Side-chain edits to a minibinder for an exonuclease domain protein

The target is an exonuclease domain-containing protein from Pseudomonadota, or possibly one domain of it.

Target sequence: MAAVAHAPVPARLRSGAPAILDIEASGFGRASYPIEVGYILGDGTSFCTLIRPAPTWTHWDTSAESVHHIPRATLDRHGRSVAEVAATLNERLRGQTLFSDGWGHDYPWLSALFEEAGCVPLFRLDSLRKLLSEDEATRWQRTRDRISGEFSLARHRASTDAWLLQQTWLRVQEEAGAD

Starting binder sequence: MREAIQLALNINLSGLTEEEFDQVKDLALEMKDNLTTMSDQEVIERMEAIYDALDEIAENSDTPVALR

Predicted complex (target, then binder):
Amino acid sequence: MAAVAHAPVPARLRSGAPAILDIEASGFGRASYPIEVGYILGDGTSFCTLIRPAPTWTHWDTSAESVHHIPRATLDRHGRSVAEVAATLNERLRGQTLFSDGWGHDYPWLSALFEEAGCVPLFRLDSLRKLLSEDEATRWQRTRDRISGEFSLARHRASTDAWLLQQTWLRVQEEAGAD
Amino acid sequence: MREAIQLALNINLSGLTEEEFDQVKDLALEMKDNLTTMSDQEVIERMEAIYDALDEIAENSDTPVALR
């Protein structure tokens, strides 16, 4: 049973860049957990932090590691605690709506972070797809790939991916014939 | 400059004073400029050095929350 009903979001915004949040994780699947969160706001303000895994977070997928290049040991040594990350996100994002490309995964990962922290998010995470027309959605992956190639983006890290998604959104608007 | 390094290396530099940024700038910039030619192991090792430098800056700062 859903705990919260979602109101429809306007299909698209044509002015200003959307705020984007992205999460890297230990892998996919039910036991996976967030290891890095990053965002870029509409004004270009960005943030990224590693997350020290909670003691019960033991899943690890080496194929995911080959993409993000973050060893588990690095998270243990340099990650911020779950409680600190959740508090920082709430403080900085309070009242805002951020958008995600992989909402079906990012939302459960964000939920896992806040559940472990023992608090509730004070901001909304919604799907970036709601901001795209059907035509823009069709061109999304190709546009994203082109920008990634233009900037030689080889690694998947949260703040880089958030920036890439925001740039893709801007570019796909222009290519759709912004007359 | 900071924004490009932050983006390329996925670290937070915006809260650093200029003096603090200078402590990590050359290391971070060198890594950013060579990132696409590094092996996975080199990336890991270089990022550890950057994280260590940022941790040291944080230990010497009166702002314990993630170098705002």

All structures and effects described here are computed, and none is measured in an experiment.

Round 1 makes the edits V65Y+A66W in the binder's C-terminal loop, where both original residues only graze target R80 and E84. The result is a predicted gain, and this variant becomes the template, the best design so far and the basis for further edits. Y65 hydrogen-bonds to target R80, while W66 lies against target R80 and E84 and hydrogen-bonds through its backbone to target R92. Binder D55 gains a salt bridge to target R80, though binder A8, N10 and D40 lose hydrogen bonds. The large rings probably reach a surface that the small side chains could not, but neither edit can be credited alone.

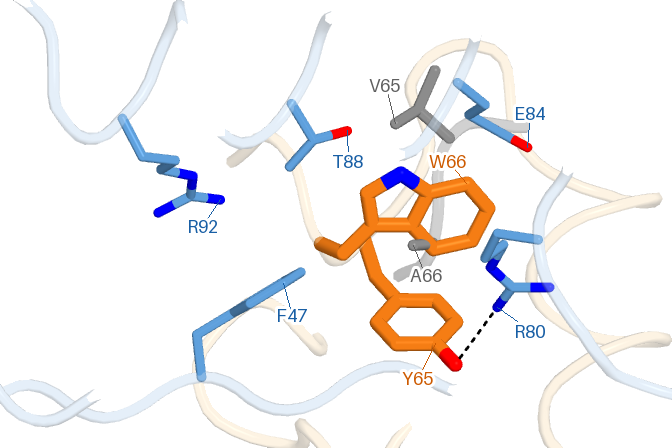
V65Y+A66W, with old side chains in gray, new ones in orange, and target F47, R80, E84, T88 and R92 in blue. Throughout, dashed lines are the polar contacts of just the one model drawn; the text counts only contacts that most of the models share.

Round 2 tries L7I+D40F+D52S. In helix 1, L7 rests on target S159 and W163, its backbone bonded to target T160. In helix 3, D40 forms a salt bridge with target R155, and D52 brushes target H78. The predicted loss is large, and the template stays. The variant cannot be placed reliably on the target, so its contacts are unknown. Removing acidic groups that face an arginine-rich surface is a plausible cause.

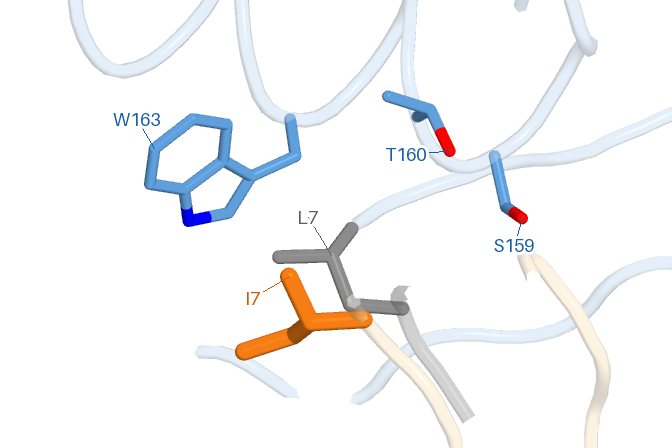
L7I, overlaid on the template's pose, with target S159, T160 and W163.

Round 3 tests L7I alone, changing the leucine that lies against target S159 and W163. The score is essentially unchanged, and the edit is not kept. I7 preserves the packing on target W163 and the backbone bond to target T160. Either aliphatic side chain seems to serve, which points to the aspartate edits as the likelier trouble in round 2.

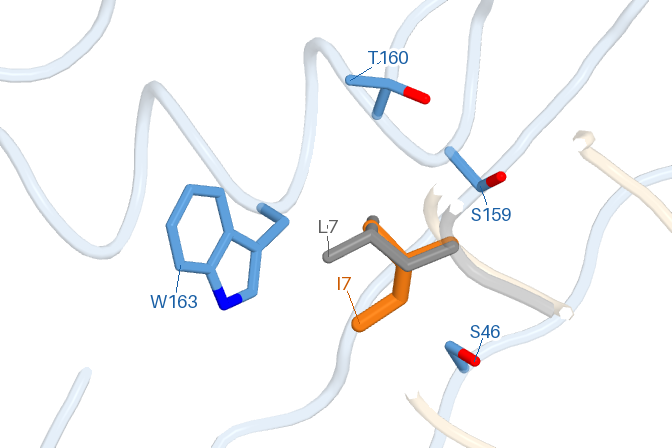
L7I beside target S46, S159, T160 and W163.

Round 4 combines I44E+L67P. I44 in helix 3 sits against target P71, and L67 in the terminal loop lightly touches target T88 and R92. This variant is predicted to bind more weakly and is set aside. E44 hardly reaches target P71, P67 only skims target R80, and binder D55, Y65 and W66 lose their polar links to target R80 or R92. Glutamate probably suits a nonpolar proline ring poorly, and P67 may also reshape the binder's loop.

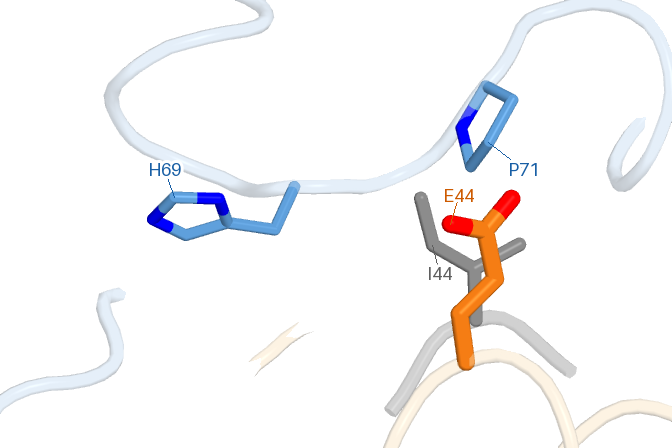
I44E near target H69 and P71.

Round 5 introduces L7R+L35A. L7 contacts target S159, T160 and W163, while L35 in helix 2 just reaches target R155. The predicted effect is strongly negative, and no dependable model of the complex emerges. A long, charged arginine may fit badly where leucine and isoleucine both serve, although L35A could contribute.

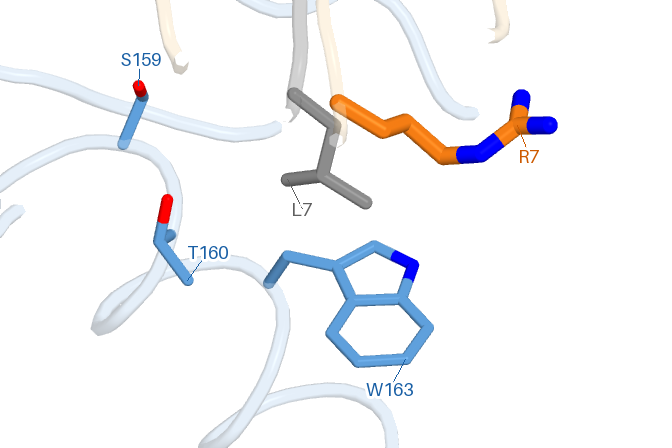
L7R, overlaid on the template's pose, with target S159, T160 and W163.

Round 6 makes E48Q+L67N. E48 in helix 3 hydrogen-bonds to target T74 and H78 and pairs with the charge of target R77; L67 grazes target T88 and R92. By the score, the variant is inferior to the template. Q48 retains only the bond to target T74, and N67 barely meets target R92. Binder L7 and N10 gain contacts, but the hold on target R80 and E84 loosens. A neutral amide cannot form a salt bridge, which may account for part of the loss.

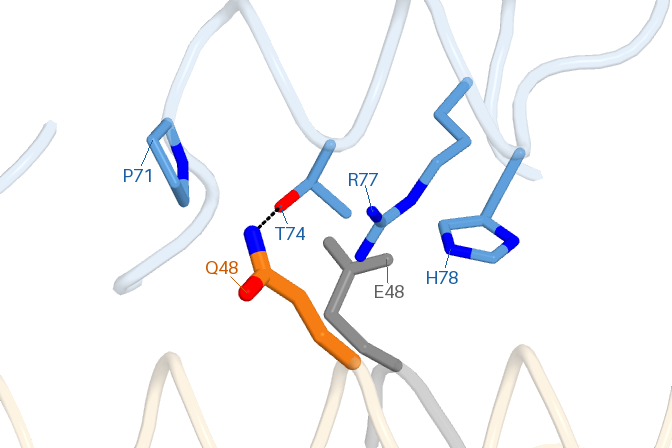
E48Q with target P71, T74, R77 and H78.

Round 7 tries T36K, at a helix 2 position with no consistent target contact. The predicted effect is neutral, so the template is retained. K36 finds no steady partner either, which probably explains why the added charge matters little. Binder W66 loses its packing on target E84 at no evident cost.

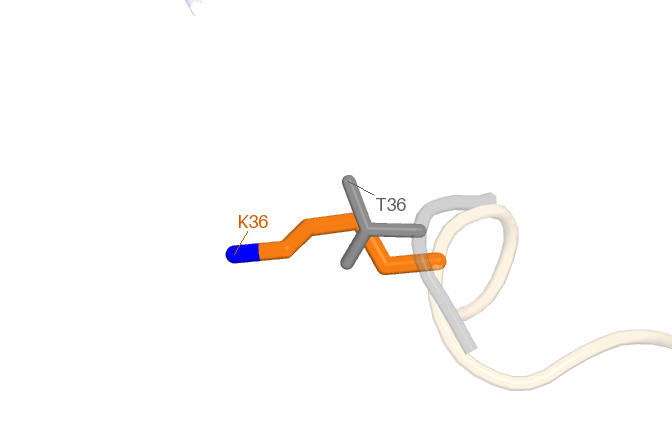
T36K, with no target residue near enough to be drawn.

Round 8 makes W66Y, replacing the tryptophan that contacts target R80, E84 and R92. Predicted binding is about the same, and W66 stays. Y66 still lies on target R80 and keeps the backbone bond to target R92. Binder Y65 loses its hydrogen bond, while binder E48 gains packing on target T74. A smaller aromatic ring appears sufficient here.

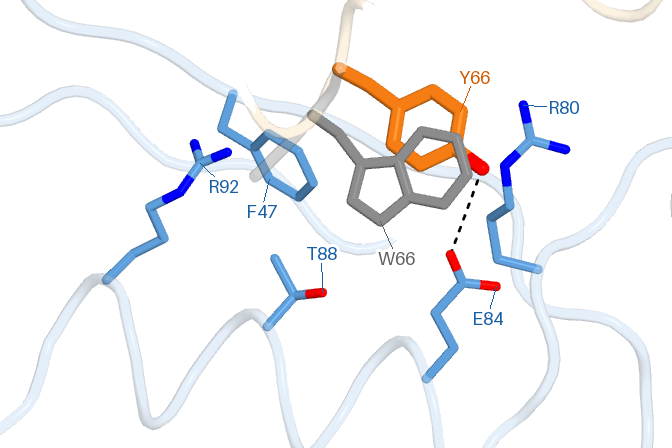
W66Y among target F47, R80, E84, T88 and R92.

Round 9 pairs Q6N+D55N. Q6 in helix 1 hydrogen-bonds to target S46, and D55 in helix 3 bonds to target H78 and forms a salt bridge with target R80. Together the edits are predicted to destabilize the complex severely, leaving no trustworthy placement. Asparagine may be too short at position 6, or the charge may be missed at position 55; this round cannot separate the two.

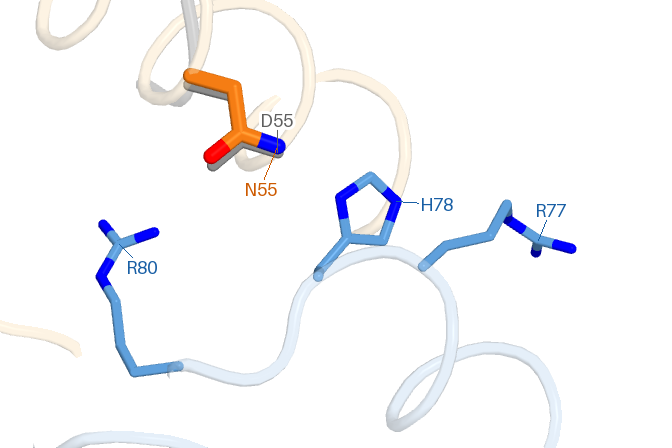
D55N, overlaid on the template's pose, with target R77, H78 and R80.

Round 10 applies N10Q+L35E+E48Y. N10, in the loop after helix 1, touches target C48 and R157 and hydrogen-bonds to target S159 and T160. L35 brushes target R155, and E48 engages target T74, R77 and H78. A large predicted loss follows, with the binder's position unresolved. Giving up the charge of binder E48 is a reasonable suspect, as in round 6, though again it is not the only change.

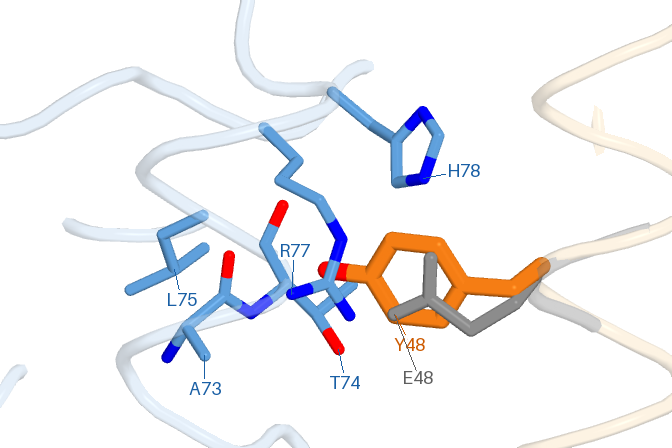
E48Y, overlaid on the template's pose, with target T74, R77 and H78.

Round 11 applies L7I+N10G+A58E. L7 and N10 both contact target S159 and T160, with L7 also on target W163 and N10 on target C48 and R157. A58 in helix 3 has no steady partner. The variant is predicted to bind much more tightly and becomes the template, carrying all three edits forward. E58 forms a salt bridge with target R80, which binder D55 and Y65 release. G10 bonds to target T160 through its backbone, I7 stays on target W163, and binder L35 settles against target A154 and R155. Since L7I alone is neutral, the gain probably comes from the new charge pair, from glycine letting the loop fit more closely, or from both.

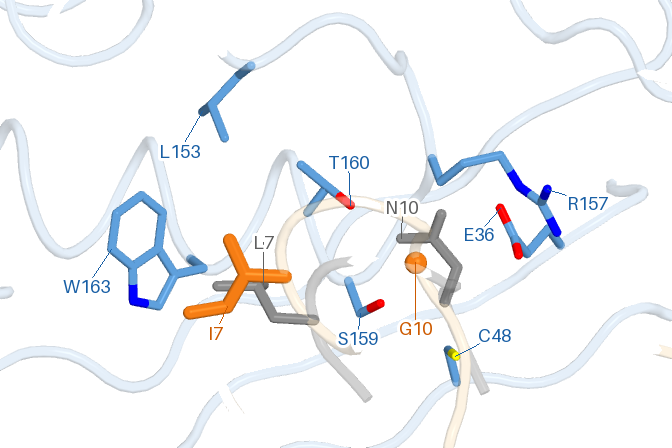
N10G and L7I with target E36, C48, R157, S159, T160 and W163.

Round 12 tests N12F+V43L+W66Q. Loop residue N12 touches target C48 and hydrogen-bonds to its backbone, V43 in helix 3 rests on target H69, and W66 now covers target F47, R80 and T88. The variant is far inferior by the score and has no credible pose. Losing the hydrogen bond at position 12 or the ring at position 66 could be responsible, and V43L cannot be excluded.

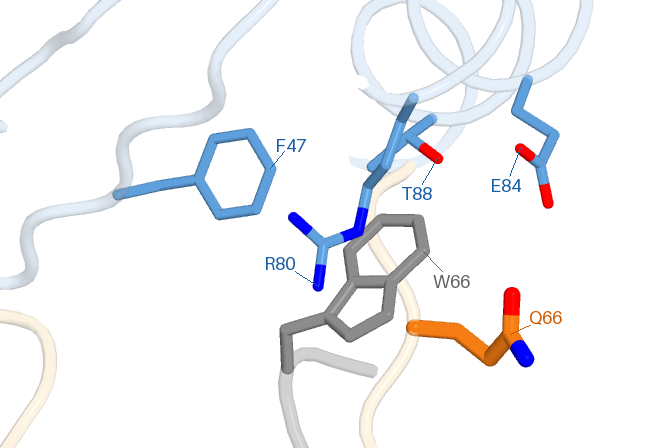
W66Q, overlaid on the template's pose, with target F47, R80, E84 and T88.

Round 13 makes the single edit V43Y, at the valine that rests on target H69. It is predicted to stabilize the complex and joins the template. Y43 keeps that contact, adds packing on target R155 and hydrogen-bonds to target R157. Binder Q6 and I7 gain contacts with target S46, while binder L35 loses its packing and binder D40 its hydrogen bond to target H69. Tyrosine likely spans a gap that valine cannot, bringing a hydroxyl to a polar partner.

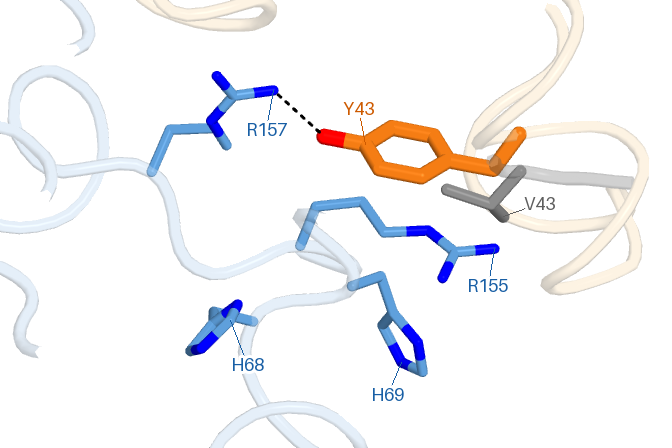
V43Y with target H68, H69, R155 and R157.

Round 14 introduces D40L+Y51G+R68D. D40 lies against target H69 and pairs with target R155. Y51 in helix 3 covers target L50, T74 and H78 and hydrogen-bonds to target R157, while the binder's last residue, R68, grazes target R92. The predicted effect is sharply negative, and the binder cannot be positioned with confidence. Glycine removes a broad contact surface and tends to weaken helices, so Y51G is a likely cause, perhaps along with the lost salt bridge.

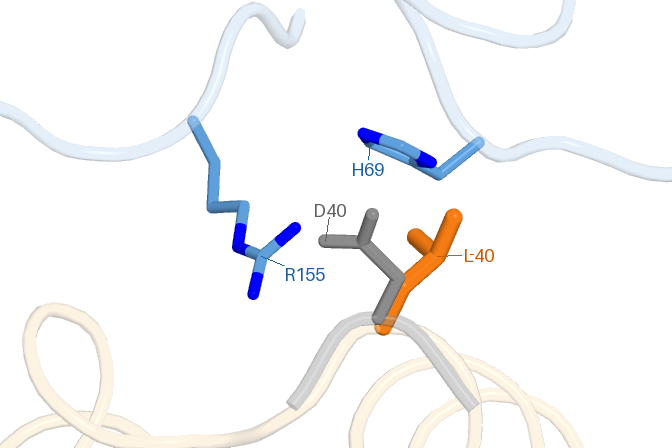
D40L, overlaid on the template's pose, with target H69 and R155.

Round 15 combines G10H+Y51D. G10 sits lightly against target E36, C48, R157 and S159, and Y51 spans target L50, T74, H78 and R157. The variant is predicted to bind far more weakly. There is no reliable structure to inspect, but histidine may crowd the loop, and aspartate probably cannot replace the packing of an aromatic ring.

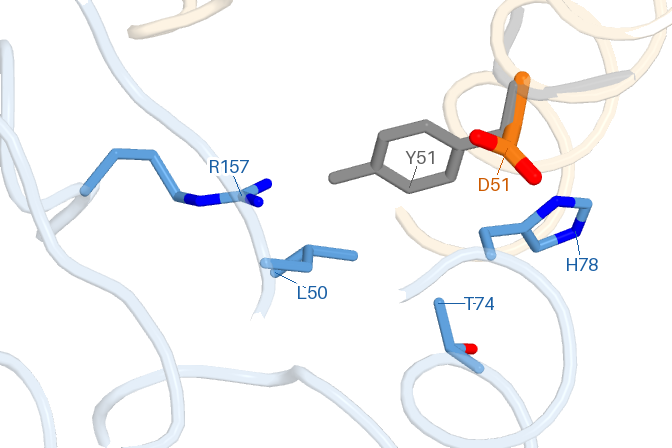
Y51D, overlaid on the template's pose, with target L50, T74, H78 and R157.

Round 16 tries I11Y, at a loop residue in faint contact with target C48. The outcome is a predicted loss, and the template stands. Y11 makes no lasting target contact. The backbone of binder L9 gains a bond to target R157, but binder I44 and Y51 lose packing on target H69 and T74, respectively. The ring may shift the binder's seating, though its own contacts do not explain the result.

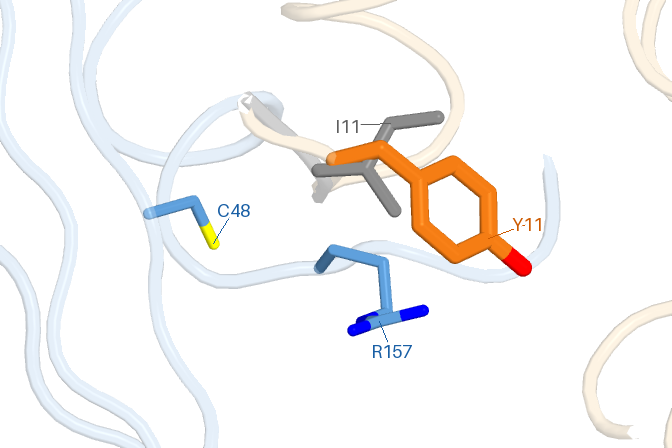
I11Y near target C48 and R157.

The best design overall is the template from round 13, carrying L7I+N10G+V43Y+A58E+V65Y+A66W. It is far superior to the start by the score, and its interface is modelled with confidence.

Final binder sequence: MREAIQIALGINLSGLTEEEFDQVKDLALEMKDNLTTMSDQEYIERMEAIYDALDEIEENSDTPYWLR

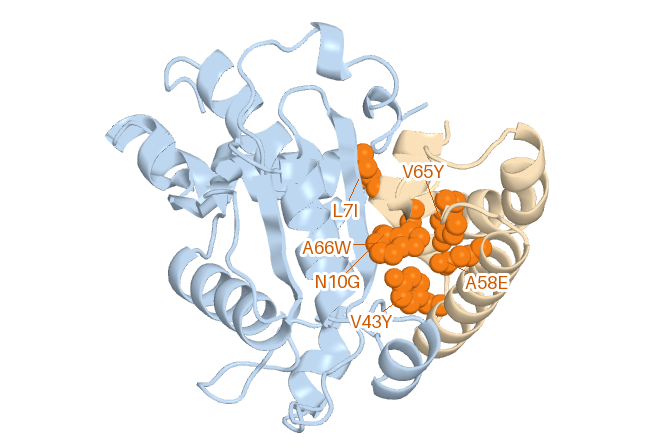
The final complex, with the target in pale blue, the binder in pale orange, and side chains that differ from the start as orange spheres.

The predictions favor a binder whose helix 3 offers acidic side chains to the target's arginines: D40 to target R155, E48 and D52 to target R77, and E58 to target R80, with D55 bonding to target H78. Between these, they favor tyrosines at binder positions 43 and 51, which lie against the target's histidines and hydrogen-bond to target R157, and a nonpolar residue at 44 against target P71. Only V43Y shows its predicted benefit in isolation; the other preferences are inferred from contacts and combined edits.

Near the binder's N-terminus, the models favor glutamine at 6 for target S46, leucine or isoleucine at 7 for target W163, glycine at 10, and asparagine at 12 for the backbone of target C48. In the C-terminal loop, they favor aromatic residues near target R80, with tyrosine at 65 and either tryptophan or tyrosine at 66. They disfavor tyrosine at binder position 11, along with combinations that strip the acids from helix 3, remove the ring at 51 or 66, put a charge at 7 or 44, or place a bulky side chain at 10.